Designing a nanobody against a GFA family protein

One glutamate stands out at this site on a GFA family protein from unclassified Caballeronia. It sits in a target loop and is hydrogen-bonded by consecutive residues of the starting nanobody's CDR2. All structures and outcomes here are inferred from computer predictions, not measured.

Target: MSRQFIHEGHCACGAVRVRVFAEPNEVNLCHCMTCRRIHGAPFGVYAIFARDAVEVSGDTIGWESSATGRRHHCPTCGSPVYLAFDGVPEIEVPTGIFDEIGLYPPEYEIWRDTAEPWHDAQGRPRYVRSRPQ

Starting nanobody: QVQLQESGGGLVQAGGSLRLSCAASGNIDGIIRTGWYRQAPGKEREFVASISLLGFTNYADSVKGRFTISRDNAKNTVYLQMNSLKPEDTAVYYCAVYDLRLSSRGGVMDYWGQGTQVTVSS

Numbering is sequential along each chain, not by an antibody scheme. The glutamate is target Glu107, and the binder's CDR1 and CDR3 both touch its neighbour, Tyr108. Each step edits the parent sequence, meaning the best binder so far, which is replaced only when a variant improves on it.

Q: Might the F56I variant, edited in CDR2, be expected to bind more poorly?

A: Yes, far poorer binding is expected. Binder Phe56 lies against target Glu23, Pro24, Val27, Tyr104 and Glu107, and with isoleucine no reliable complex emerges. A smaller, branched side chain probably cannot cover the patch as the ring does.

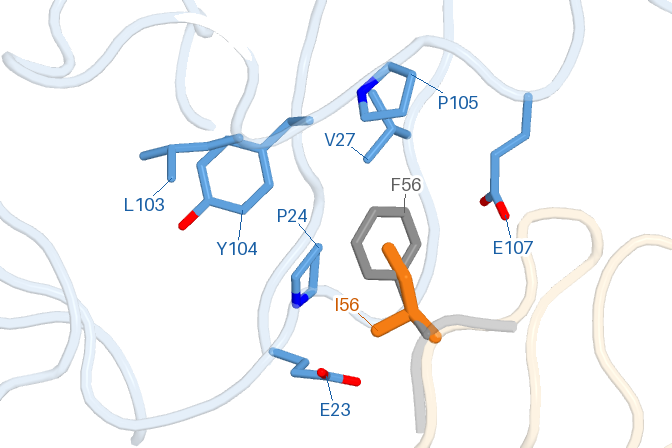
F56I overlaid on the parent pose, with the old side chain gray, the new one orange and target residues, including Val27 and Tyr104, blue. The close-ups each come from a single predicted structure, whose polar contacts are dashed; the text follows the consensus of the predictions, so the two can differ.

Q: Is complex formation favoured or disfavoured by L53V+L100P, in CDR2 and CDR3?

A: Strongly disfavoured, in the prediction. Binder Leu53 touches target Glu107 and Tyr108, while binder Leu100 meets target Tyr108, Tyr127 and Arg131. The variant cannot be placed with confidence, and neither edit can be singled out.

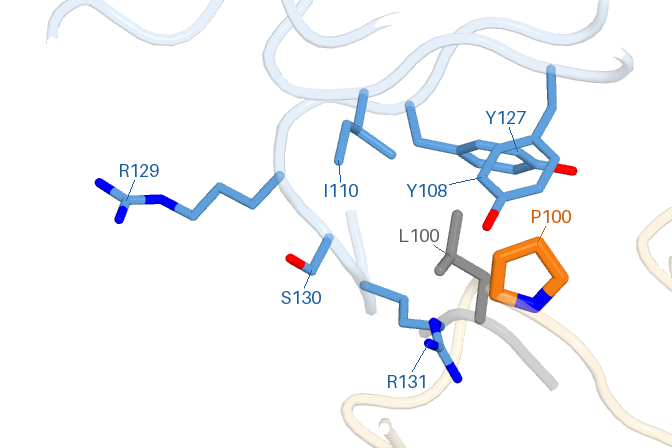
L100P beside target Tyr108, Tyr127 and Arg131.

Q: True or false: S52R+G106S changes predicted binding very little.

A: False; it deteriorates sharply. In the parent, CDR2's Ser52 hydrogen-bonds to target Glu107, and CDR3's Gly106 grazes target Val88, Pro89 and Glu90. The variant has no dependable pose. Arginine may be too long for the serine's place, though either edit could be responsible.

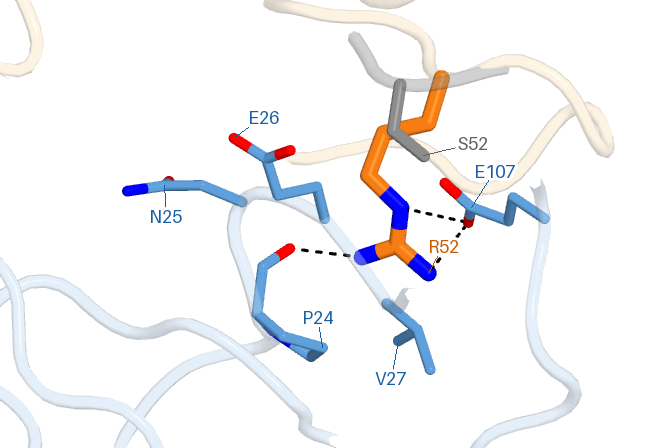
S52R near target Glu26 and Glu107.

Q: Might S52K alone be expected to weaken binding?

A: Yes, much weaker binding is expected, with no convincing complex. Lysine's charge complements target Glu107, but the position seems to need serine's small size and short hydrogen bond more.

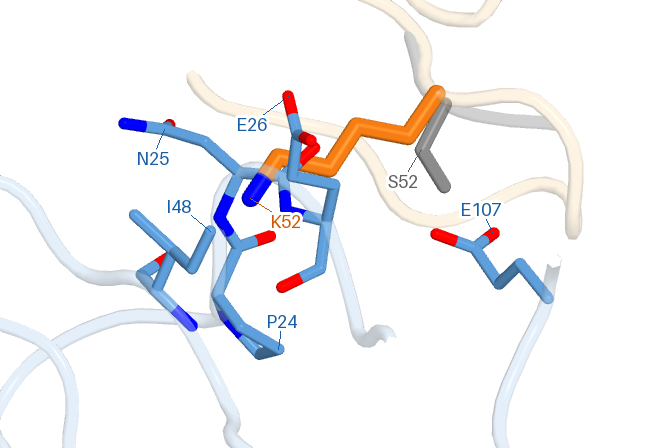
S52K overlaid on the parent pose, near target Glu26 and Glu107.

Q: Does R33Q+G55D favour or disfavour the modelled complex?

A: It strongly disfavours it, leaving the pose uncertain. CDR1's Arg33 forms salt bridges with target Glu26 and Glu90, while CDR2's Gly55 skims target Glu23 and Glu107. Removing a positive charge and adding a negative one plausibly suits this acidic surface badly.

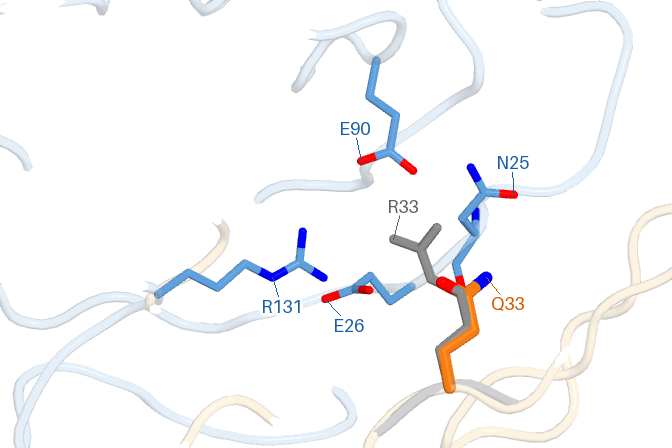
R33Q overlaid on the parent pose, by target Glu26 and Glu90.

Q: True or false: F56I+T57Y, both in CDR2, hardly alters predicted binding.

A: False; it falls steeply, and no trustworthy pose appears. Binder Thr57 bonds to target Glu23 through its backbone, which tyrosine could in principle also do. F56I is damaging alone, and the tyrosine does not rescue it.

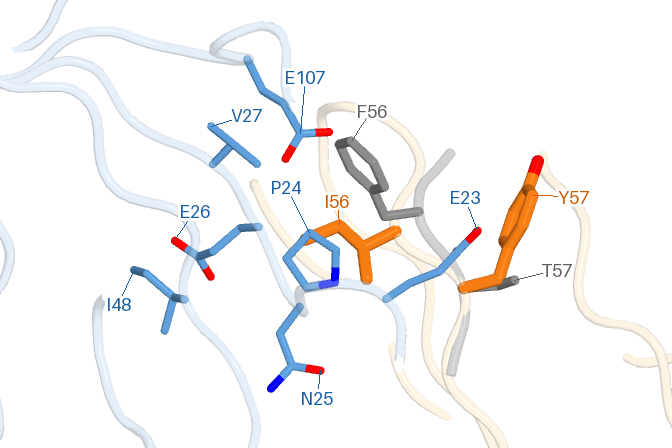
F56I+T57Y overlaid on the parent pose, by target Glu23, Pro24 and Val27.

Q: Might the Y98R variant, edited in CDR3, be expected to bind more poorly?

A: No; it is predicted to bind far better. Binder Tyr98 only brushes target Glu26 and Arg131, whereas arginine forms a salt bridge with Glu26, the likely source of the gain. Binder Ile32 and Arg33 also settle against that glutamate. Y98R enters the parent sequence.

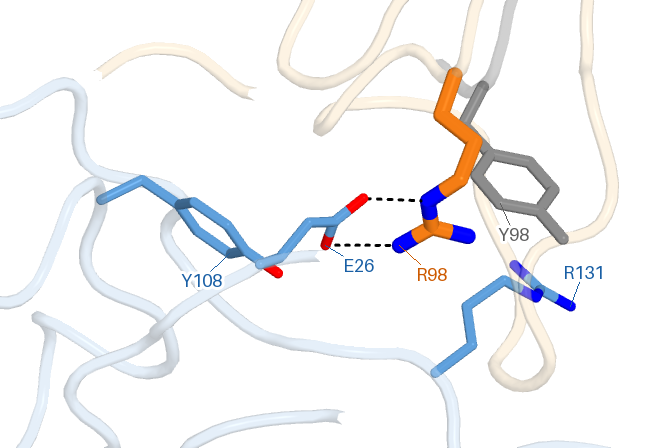
Y98R among target Glu26, Tyr108 and Arg131.

Q: Is complex formation favoured or disfavoured by R33L?

A: Neither; the prediction is about the same. Leucine keeps the contact with target Asn25 but gives up the salt bridges to Glu26 and Glu90. Binder Arg98 now pairs with target Glu90 too, which may compensate. The parent keeps Arg33.

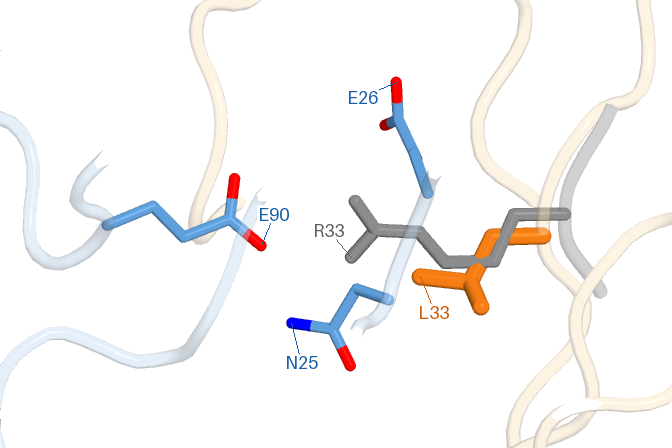
R33L beside target Asn25, Glu26 and Glu90.

Q: True or false: S103W, in CDR3, changes predicted binding very little.

A: True. Binder Ser103 has no steady partner, while tryptophan hydrogen-bonds to target Tyr108 and rests on Ile110, Ser130 and Pro132. The contacts do not explain why this brings no gain. The edit is set aside.

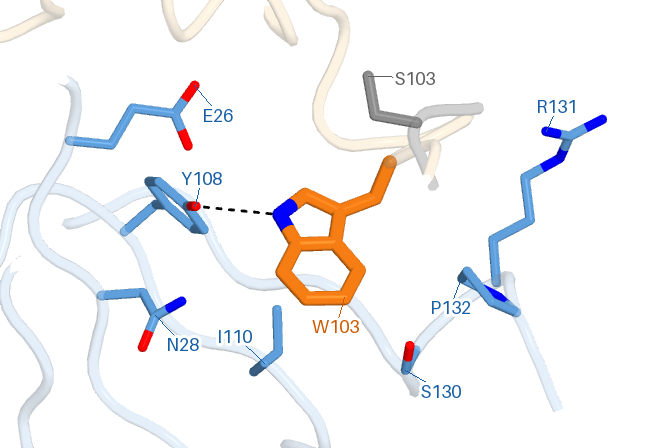
S103W with target Tyr108, Ile110, Ser130 and Pro132.

Q: Might R98N be expected to weaken binding?

A: Yes, poorer binding is expected. Short, neutral asparagine loses the salt bridge to target Glu26, and binder Gly107 loses its backbone bond to target Glu90. New contacts with target Arg131 apparently cannot replace them.

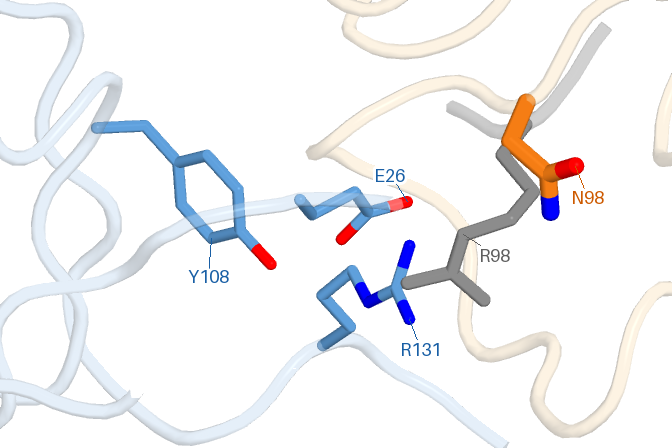
R98N near target Glu26, Tyr108 and Arg131.

Q: Is the modelled complex favoured or disfavoured by I32V+L100P, in CDR1 and CDR3?

A: Favoured, and both edits are kept. Valine stays on target Tyr108 and trades Glu26 for Tyr127, while proline keeps leucine's contacts with both tyrosines. Binder Arg98 gains a hydrogen bond to target Tyr108, so the compact pair may let the loops seat more closely. The earlier loss with L53V+L100P may therefore reflect L53V, although the parent differs too.

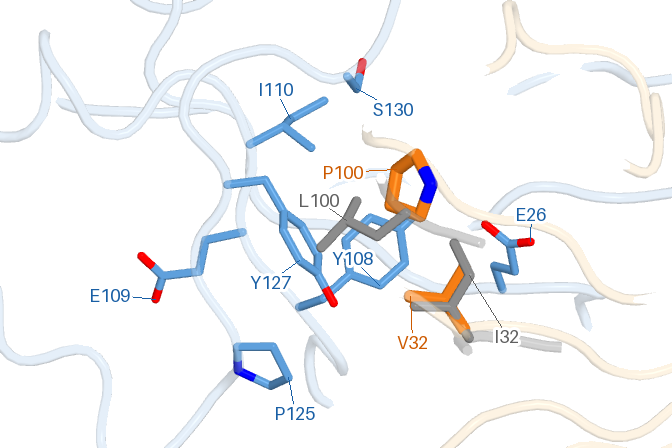
I32V+L100P against target Glu26, Tyr108 and Tyr127.

Q: True or false: N58D+R105S leaves predicted binding much as it is.

A: False; it worsens greatly. CDR2's Asn58 hydrogen-bonds to target Asn25 and the backbone of Glu23 and Pro24. Aspartate, whose side chain cannot donate such bonds, makes only faint contact. In CDR3, serine forfeits arginine's packing on target Phe85 and salt bridge to Glu92. Either loss could matter.

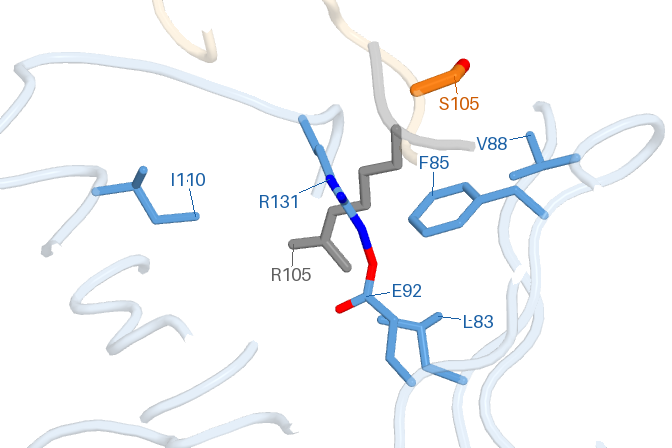
R105S near target Phe85, Glu92 and Arg131.

Q: Might the L102I+S103W variant, edited in CDR3, be expected to bind more poorly?

A: No; better binding is predicted, and both edits are carried forward. Binder position 102 has no steady contact before or after. Tryptophan, replacing a barely engaged serine, covers target Phe85, Val88, Arg131 and Pro132, a largely nonpolar patch suited to a broad ring. Binder Arg105 leaves target Phe85 and Glu92, while binder Val108 reaches target Pro89 and Glu90. Since S103W alone is neutral in an earlier parent, the gain may depend on L102I or on I32V+L100P.

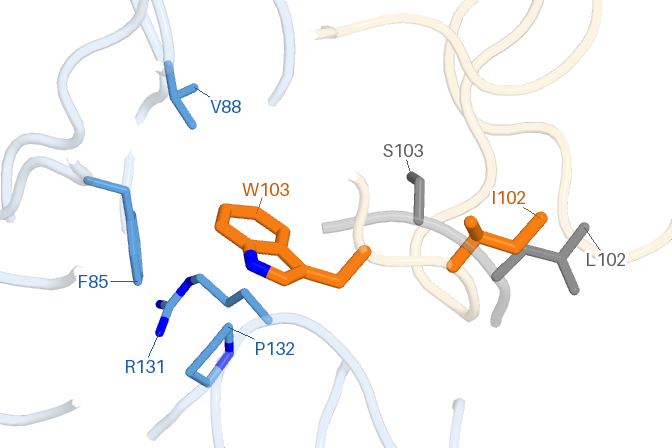
L102I+S103W with target Phe85, Val88, Arg131 and Pro132.

Q: Is complex formation favoured or disfavoured by R33F?

A: Disfavoured, as computed. Phenylalanine still touches target Asn25 and Glu26 but makes no salt bridges. Binder Arg98 picks up target Glu90, as with R33L, yet here binder Val32 and Leu53 slip off target Tyr127 and Tyr108, respectively. The ring's bulk may thus matter more than the lost charge.

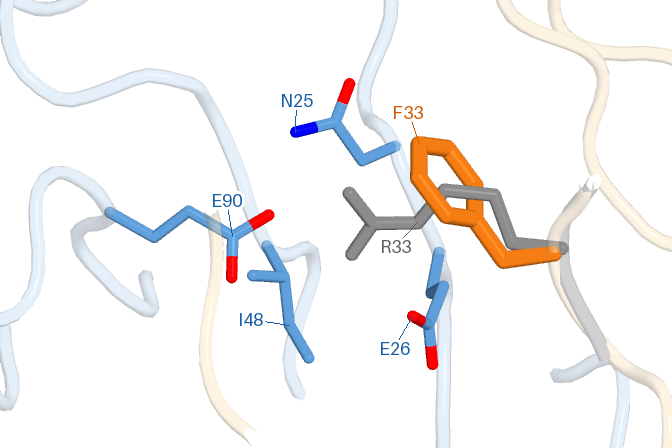
R33F beside target Asn25, Glu26 and Glu90.

Q: True or false: R33N+R98L makes little difference to predicted binding.

A: False; it drops severely. Asparagine bonds to the backbone of target Asn25 and leucine leans on target Arg131, but the salt bridges to Glu26 and Glu90 vanish. Binder Trp103 also loses part of its patch. With both arginines gone, presumably nothing compensates.

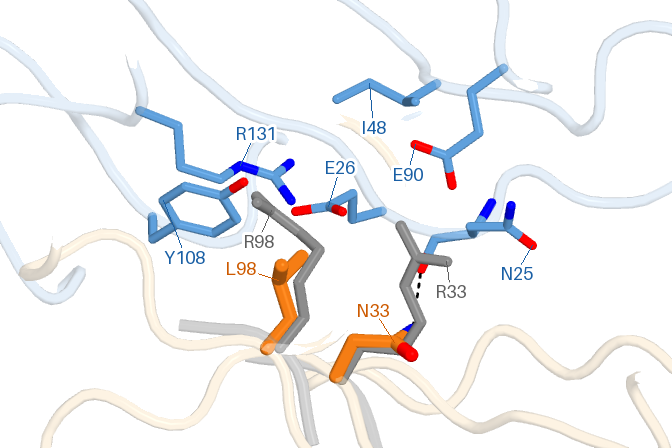
R33N+R98L among target Asn25, Glu26, Glu90 and Arg131.

Q: Might V32F+L54Y, in CDR1 and CDR2, be expected to weaken binding?

A: Yes, far weaker binding is expected. Tyrosine preserves leucine's contacts with target Pro105 and Glu107, but phenylalanine loses valine's hold on target Tyr108 and Tyr127. This suggests the ring is too large for binder position 32, though the edits are not tested separately.

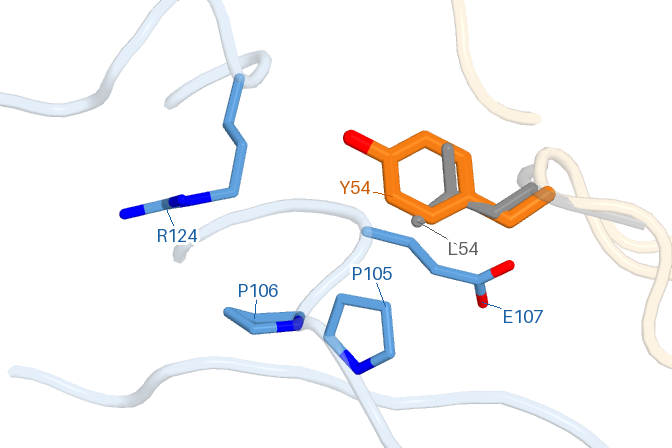
L54Y beside target Pro105 and Glu107.

Q: Does N58K+R101H, in CDR2 and CDR3, favour or disfavour the modelled complex?

A: It heavily disfavours it. Histidine rests on target Tyr127 as arginine does. Lysine still bonds to target Asn25 but loses asparagine's packing on Glu23 and the bond to its backbone. That loss is a plausible cause, although R101H may contribute.

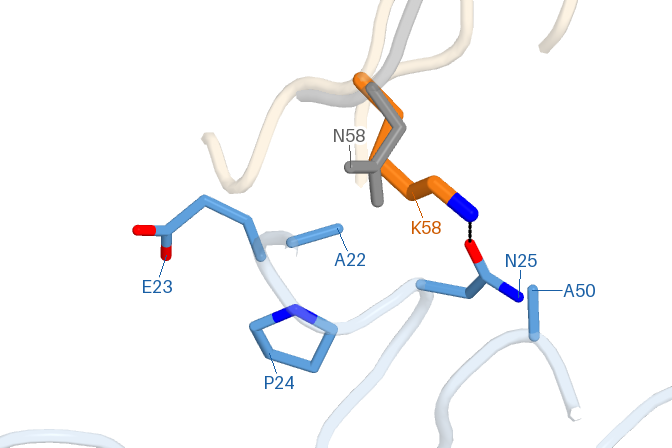
N58K near target Glu23, Pro24 and Asn25.

Q: True or false: S52W+G106Q changes predicted binding very little.

A: False; it deteriorates badly, and no credible pose remains. Binder Ser52 bonds to target Glu107, while binder Gly106 just grazes target Gly87. Crowding at position 52 would fit the arginine and lysine results, though losing a flexible glycine may also hurt.

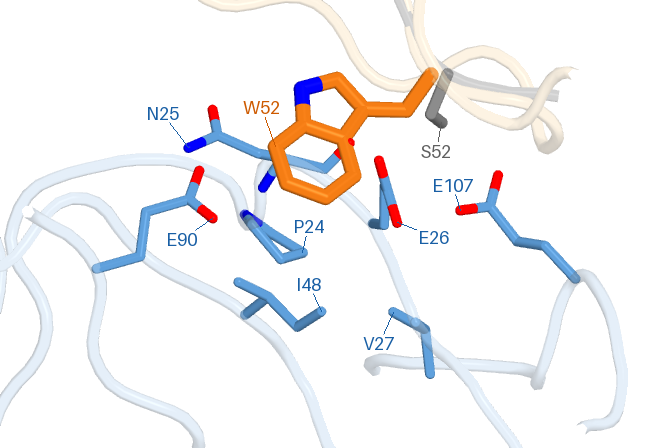
S52W overlaid on the parent pose, by target Glu26, Val27 and Glu107.

The best design overall carries I32V+Y98R+L100P+L102I+S103W. Its interface is modelled with confidence, and it is predicted to bind far better than the starting nanobody.

Final sequence: QVQLQESGGGLVQAGGSLRLSCAASGNIDGIVRTGWYRQAPGKEREFVASISLLGFTNYADSVKGRFTISRDNAKNTVYLQMNSLKPEDTAVYYCAVRDPRIWSRGGVMDYWGQGTQVTVSS

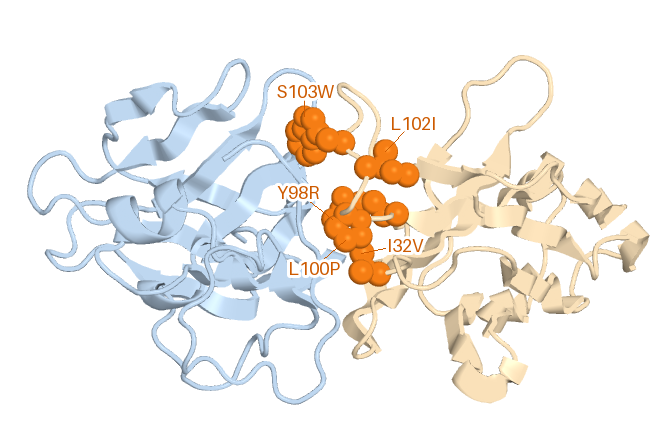
The final complex, with the target pale blue, the binder pale orange and side chains that differ from the start as orange spheres.

For this target, the predictions favour positive charge facing target Glu26 and Glu90, above all from binder Arg98. Binder Arg33 shares that job and can give way to leucine when Arg98 is present. In CDR2, they favour small, polar Ser52 and the backbones of Leu53 and Leu54 around target Glu107, aromatic Phe56 against target Val27 and Tyr104, and Asn58 bonding to target Glu23 and Asn25.

They also favour compact nonpolar residues at binder positions 32 and 100, against target Tyr108 and Tyr127, and a tryptophan at 103 over target Phe85 and Val88, although these gains come from paired edits. The changes to avoid in the binder are large side chains at 52, loss of the ring at 56, phenylalanine at 33 and probably at 32, and loss of Arg98, especially together with Arg33. Charged replacements at 58 also look risky, though they are seen only alongside other edits.